The target is an Imm33-like domain-containing protein.

Target sequence: MQEFIEEQKLLCEEFDSAYIKVNADDEVAIAVQTLDREPIVGIRKKVEAGSKVAWYIYGGELDEGEENLFEIVTITQLLEIFPDVMPYLALEEGFRFMIDQDDYEDVWKADS

Starting nanobody, numbered sequentially rather than by an antibody scheme: EVQLVESGGGLVQAGGSLRLSCVASGITIEGHYLAWYRQPPGNERDWVATIRLDKKLYADSVKGRFTVSRDNAKNTLYLQMNSLEPEDTATYYCWDLDAEIWGQGTLVTVSS

Predicted starting complex, target first:
């Protein structure tokens, strides 16, 4: 957790985002079975009533019905599954990222 | 009202070409993550192509035959489909990830 804080702050500054602290017990939705696909895509959505999940993370593009592949995990569990996304998780609501193994990085905020 | 409206579908013989358009209203699509999907008769919706800035991605089944593009001045996403095969028969939908909206679809029928 501590090892990502500096990088998270730098990314928020670079992309003009508020810094949203990431806690070990925060939850994300991740489609683990898709993570061998590229690019890896992350979407920070508005948290809806009755949910505490903001981030949705998956690989490649999802076909219809693949939305059922999302699992809720804690940040602690995410560190064991796919730590590559950790630097992006402090980006505020509305942000998207797209990364791959060839150092491709695209970060943007959805229009409101 | 925010809308995506597809057009350009129709009946075409195998080996032919069609260009699909997806006109956006109520939003500006410049800088958005945009995709084409298709739904063959009686089947689920499958990913076809994605465009984000300069990055273009294609499903294996359409690589080399289909080209995704956009015209920001016309607020329009395009899909150029060449060397069409009967297996390309489907309703084609545009998807805007940033706005989280689907178009209503345009039917493409490829006859042998």
């Amino acid at each position: 957790m501590q090892e990502f804080i500096e990088e998270q702050k730098l990314l928020c500054e670079e992309f003009d985002s508020a810094y949203i602290k990431v806690n070990a017990d925060d939850e994300v939705a991740i489609a683990v079975q898709t993570l061998d696909r590229e690019p890896i895509v992350g979407i920070r959505k508005k948290v809806e009533a009755g949910s505490k999940v903001a981030w949705y993370i998956y690989g490649g593009e999802l076909d219809e019905g693949e939305e059922n592949l999302f699992e809720i995990v804690t940040i602690t569990q995410l560190l064991e599954i796919f730590p590559d996304v950790m630097p992006y998780l402090a980006l505020e609501e509305g942000f998207r990222f797209m990364i791959d193994q060839d150092d491709y990085e695209d970060v943007w905020k959805a229009d409101s | 009202e925010v809308q995506l409206v597809e057009s350009g579908g129709g009946l075409v013989q195998a080996g032919g070409s069609l260009r699909l358009s997806c006109v956006a209203s109520g939003i500006t699509i410049e800088g958005h993550y945009l995709a084409w999907y298709r739904q063959p008769p009686g089947n689920e919706r499958d990913w076809v192509a994605t465009i984000r800035l300069d990055k273009k991605l294609y499903a294996d089944s359409v690589k080399g035959r289909f080209t995704v593009s956009r015209d920001n001045a016309k607020n329009t996403l395009y899909l150029q489909m060449n060397s069409l095969e009967p297996e390309d028969t489907a309703t084609y939908y545009c998807w805007d990830l940033d706005a989280e909206i689907w178009g209503q679809g345009t039917l493409v029928t490829v006859s042998s």

All structures and changes in binding described here were predicted by computer, not measured at the bench.

## Round 1: position 32

Changing H to R at position 32, in the binder's CDR1, was predicted to improve binding, and the variant became the current lead. Neither residue held a steady contact with the target, so the benefit may have been indirect. Elsewhere, binder R45 gained a salt bridge to target E64, binder D98 replaced E100 as the partner of target R96, and binder Y37 lost its hydrogen bond to target E61.

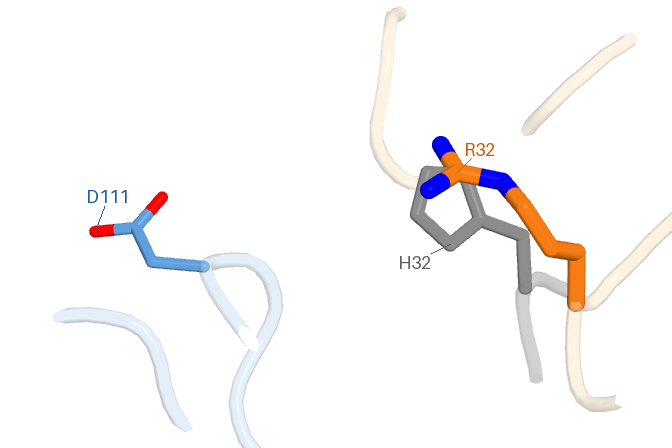
H to R at position 32 with target D111, showing the old side chain in gray, the new in orange and the target in blue. The close-ups each come from a single predicted structure, whose polar contacts are dashed; a bond that most other predictions lack is treated as absent in the text.

## Round 2: position 52

R to W at position 52, in CDR2, was predicted to impair binding severely. The arginine had rested against target M98 and W108 while forming a salt bridge with D106. Tryptophan offered bulk without that charge, and the binder could no longer be placed with confidence.

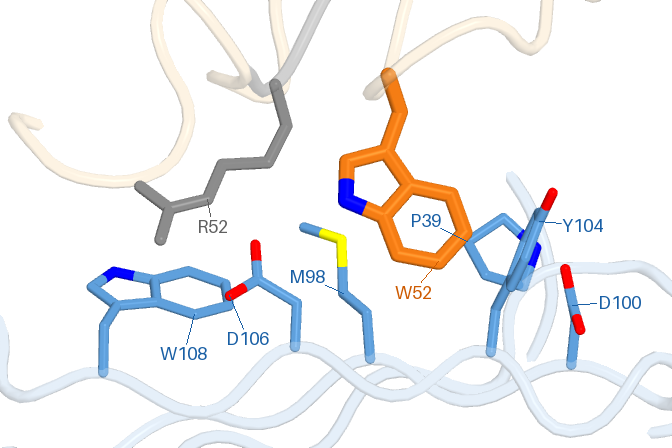
R to W at position 52, with target M98, D106 and W108.

## Round 3: position 52

A large predicted impairment followed from R to V at position 52. No reliable binding arrangement emerged, plausibly because the short, neutral valine could neither span the arginine's packing surface nor pair with target D106.

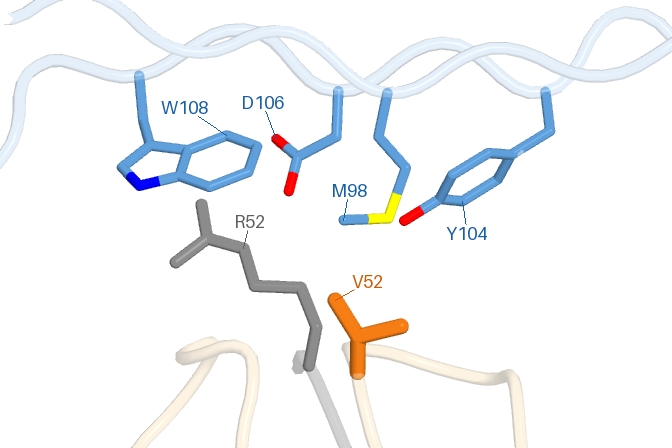
R to V at position 52, beside target M98, Y104, D106 and W108.

## Round 4: position 33

Y to F at position 33, in CDR1, was predicted to impair binding. The ring still lay against target E61, M98 and W108, but the hydrogen bond to E61 disappeared with the hydroxyl, which probably explained the cost.

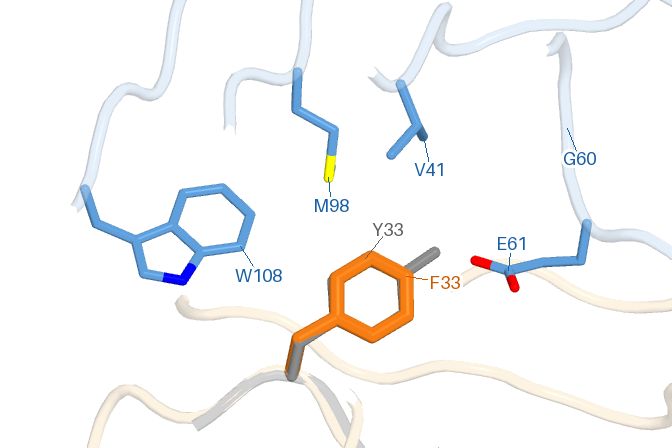
Y to F at position 33, with target E61, M98 and W108.

## Round 5: positions 52 and 53

Together, R to T at position 52 and L to I at position 53 were predicted to impair binding sharply. Binder R52 had formed a salt bridge with target D106, which binder L53 only grazed. The variant's placement was uncertain, and the effects of the two edits could not be separated.

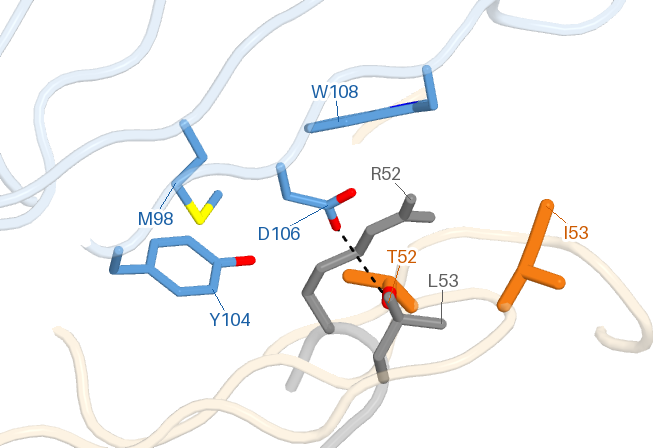
R to T at position 52 and L to I at position 53, with target M98, D106 and W108.

## Round 6: positions 33 and 98

Combining Y to F at position 33 with D to R at position 98, in CDR3, greatly impaired predicted binding. No dependable complex emerged. Since F33 alone had cost less, the arginine probably added damage by putting a positive charge where binder D98 had paired with target R96.

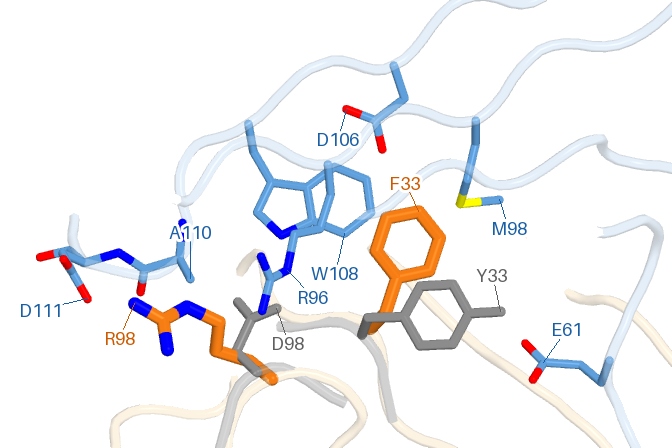
Y to F at position 33 and D to R at position 98, overlaid on the earlier pose with target E61, R96 and W108.

## Round 7: position 53

L to Y at position 53 was predicted to impair binding. Both side chains merely brushed target D106, so the contacts did not explain the loss.

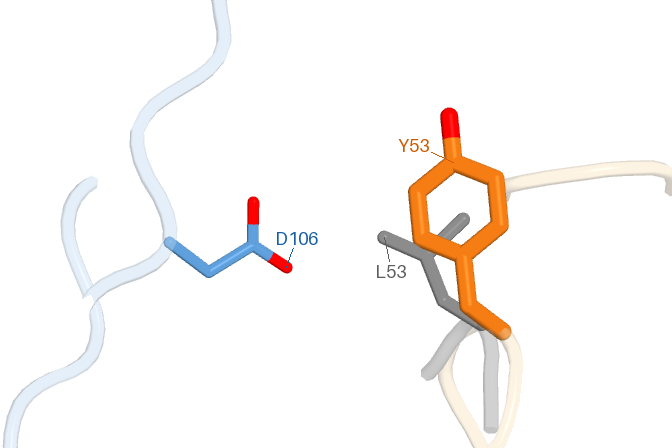
L to Y at position 53, near target D106.

## Round 8: position 33

Predicted binding was badly impaired by Y to R at position 33. Arginine might in principle have paired with target E61, yet the binder found no convincing position. A flexible, charged chain was presumably a poor substitute for a ring against target M98 and W108.

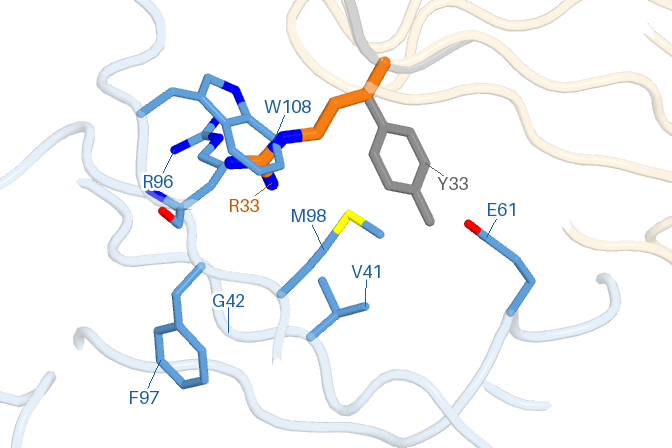
Y to R at position 33, overlaid on the earlier pose with target E61, M98 and W108.

## Round 9: position 52

R to L at position 52 was predicted to impair binding heavily. As with tryptophan and valine, the complex became uncertain, suggesting that hydrophobic packing could not replace arginine's combination of reach and charge toward target D106.

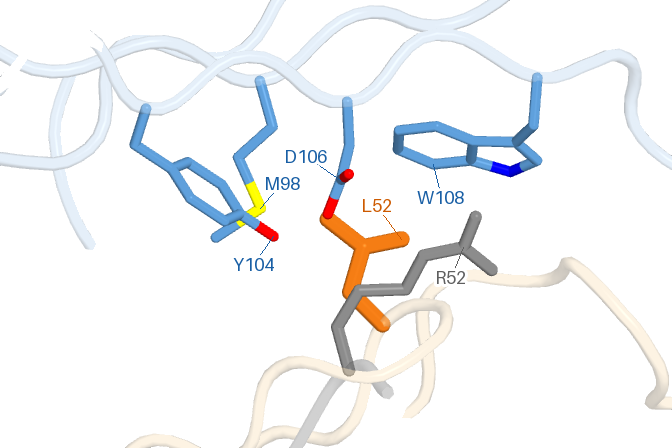
R to L at position 52, with target M98, D106 and W108.

## Round 10: position 98

With D to Y at position 98, binding was predicted to be greatly impaired. The aspartate had made a salt bridge to target R96, a hydrogen bond to W108 and a packing contact with A110. Bulky, neutral tyrosine probably could not reproduce these, and no trustworthy placement was found.

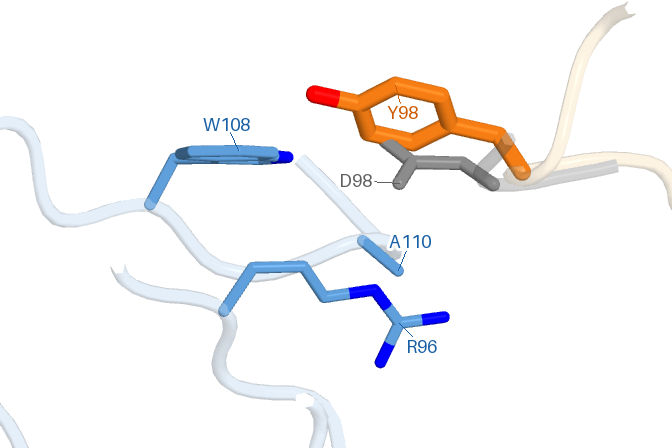
D to Y at position 98, overlaid on the earlier pose with target R96, W108 and A110.

## Round 11: position 53

Changing L to D at position 53 was predicted to impair binding. A negative charge now sat close to target D106, making repulsion a likely cause. Binder Y37 regained its hydrogen bond to target E61, while binder R45 lost its salt bridge to target E64.

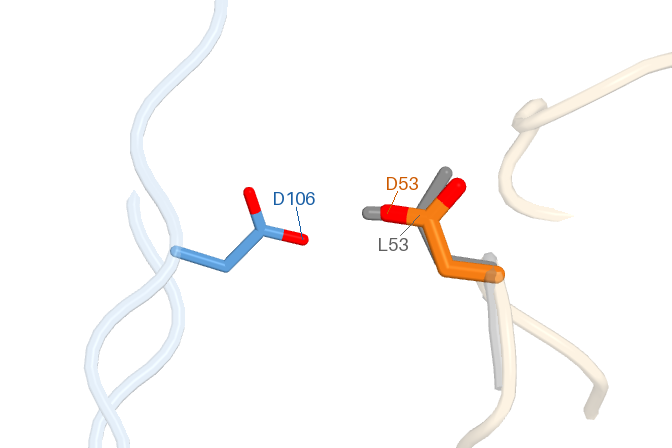
L to D at position 53, near target D106.

## Round 12: position 33

Y to A at position 33 brought a severe predicted impairment. The binder's position became doubtful, probably because a methyl group could supply neither the ring's packing nor the hydrogen bond to target E61.

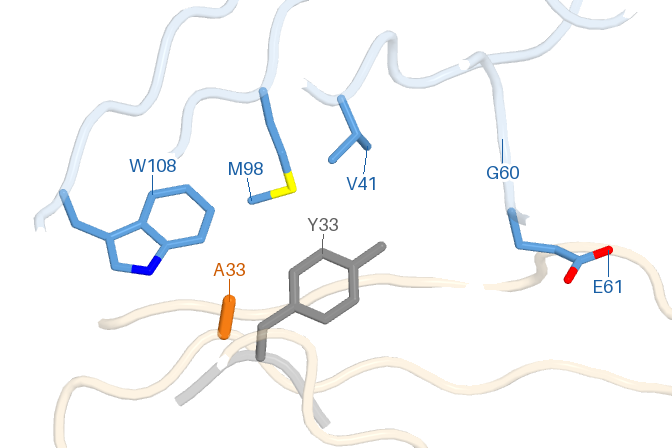
Y to A at position 33, with target E61, M98 and W108.

## Round 13: position 98

D to E at position 98 was predicted to impair binding greatly. Glutamate still touched target A110 but lost the bonds to R96 and W108. It instead hydrogen-bonded to the backbone of target D111, close to that residue's negative charge, and binder R45 lost its salt bridge to target E64. Side-chain length evidently mattered even with the charge preserved.

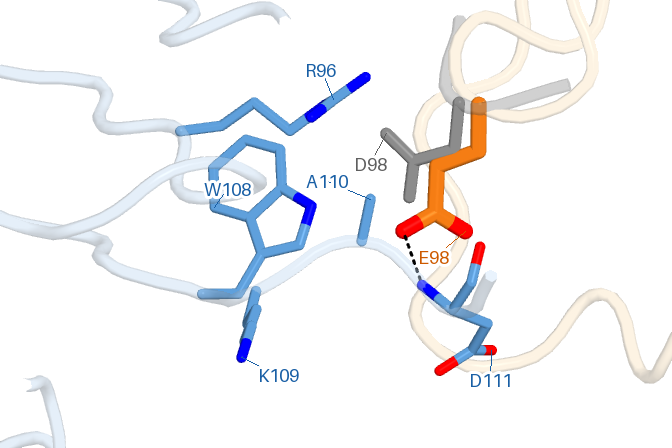
D to E at position 98, with target R96, W108, A110 and D111.

## Round 14: positions 53 and 57

L to R at position 53 and L to M at position 57, both in CDR2, were together predicted to improve binding, and they joined R32 in the current lead. Binder R53 turned a glancing contact with target D106 into a salt bridge. Binder M57 kept leucine's packing against target P39 and also reached M98. The salt bridge from binder R45 to target E64 was lost.

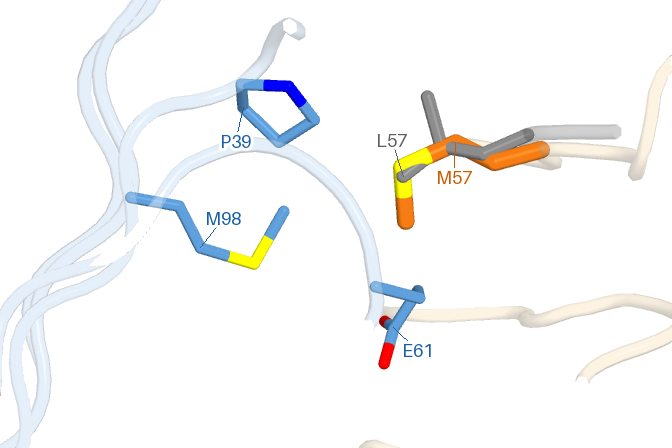
L to M at position 57, with target P39, E61 and M98.

## Round 15: position 57

Reverting M to L at position 57 left predicted binding essentially unchanged, so the current lead kept M57. Leucine touched target P39 but not M98, a contact that thus seemed dispensable. This pointed to binder R53 as the source of the previous gain, consistent with target D106 favoring a positive neighbor.

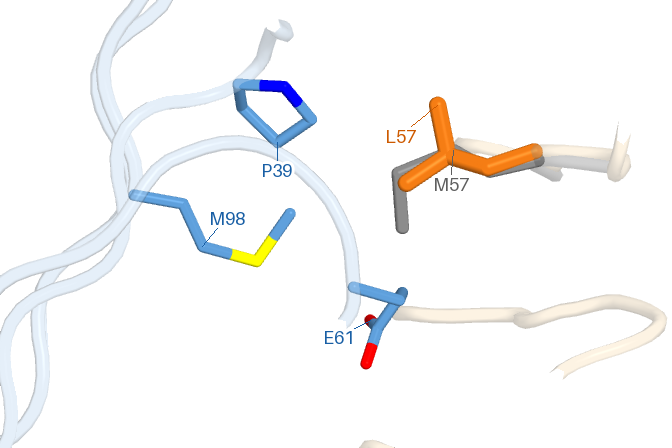
M to L at position 57, with target P39, E61 and M98.

## Round 16: position 97

L to N at position 97, in CDR3, was predicted to improve binding and entered the current lead. Leucine's packing against target I43 gave way to a backbone hydrogen bond with target R96.

Other contacts shifted too, so the gain may have been spread across the interface. Binder Y33 gained a hydrogen bond to target Y58, and binder R45 recovered its salt bridge to target E64. Binder E44 traded packing against target E64 for a hydrogen bond to the backbone of target G65, while binder K55 lost a salt bridge to target D100.

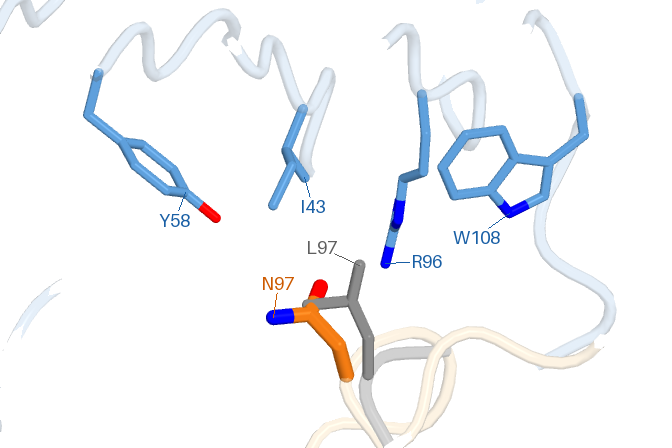
L to N at position 97, with target I43, Y58, R96 and W108.

## Round 17: position 33

Y to V at position 33 was predicted to impair binding severely, and the current lead stood. The tyrosine had been hydrogen-bonded to target Y58 and E61 while lying against M98 and W108. Valine gave no reliable complex, presumably for lack of both ring and hydroxyl.

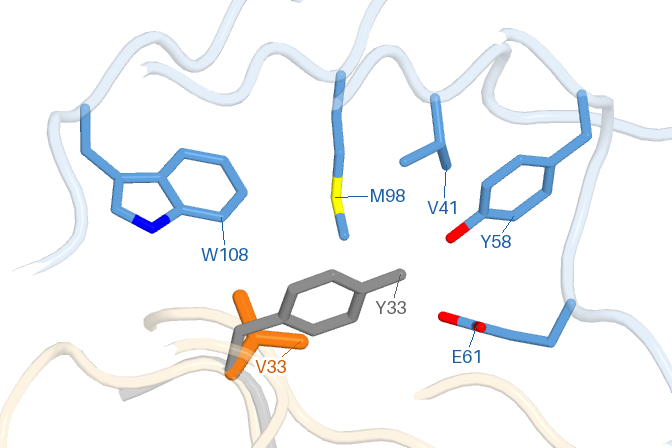
Y to V at position 33, overlaid on the earlier pose with target Y58, E61, M98 and W108.

## What the predictions favored

The best design came from round 16 and carried R32, R53, M57 and N97. It had a confidently modelled interface and was predicted to bind far better than the starting nanobody.

Final sequence: EVQLVESGGGLVQAGGSLRLSCVASGITIEGRYLAWYRQPPGNERDWVATIRRDKKMYADSVKGRFTVSRDNAKNTLYLQMNSLEPEDTATYYCWDNDAEIWGQGTLVTVSS

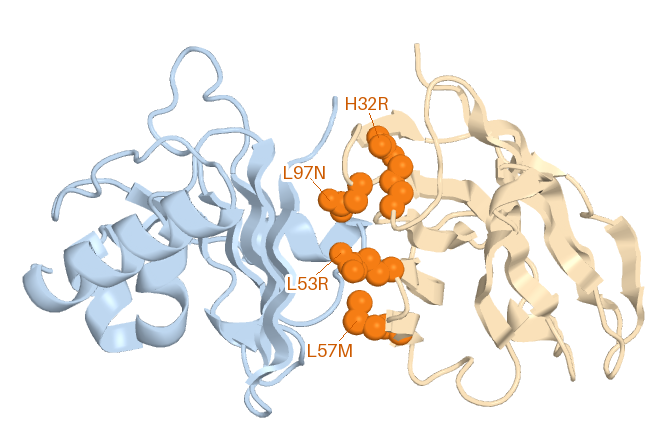
The final complex, with the target pale blue, the binder pale orange and the side chains that differ from the start as orange spheres.

Binder positions 33, 52 and 98 appeared to carry the interface. The predictions favored tyrosine at 33, with its ring against target M98 and W108 and its hydroxyl toward E61 and Y58. They favored arginine at 52, packing on the same patch while pairing with target D106, and the short aspartate at 98, linking target R96 and W108.

Around this core, they favored arginines facing acidic target residues: binder R53 paired with target D106, and in the final model binder R32 paired with target D111. Asparagine was preferred to leucine at 97, while leucine and methionine served about equally at 57. Binder framework residues Y37, E44, R45 and W47 held the target stretch from E61 to G65, largely through hydrogen bonds involving backbone atoms, although no edit tested them.

The predictions argued against removing the ring or hydroxyl at 33, putting a neutral residue at 52, placing aspartate or tyrosine at 53, or enlarging the side chain at 98, even to glutamate.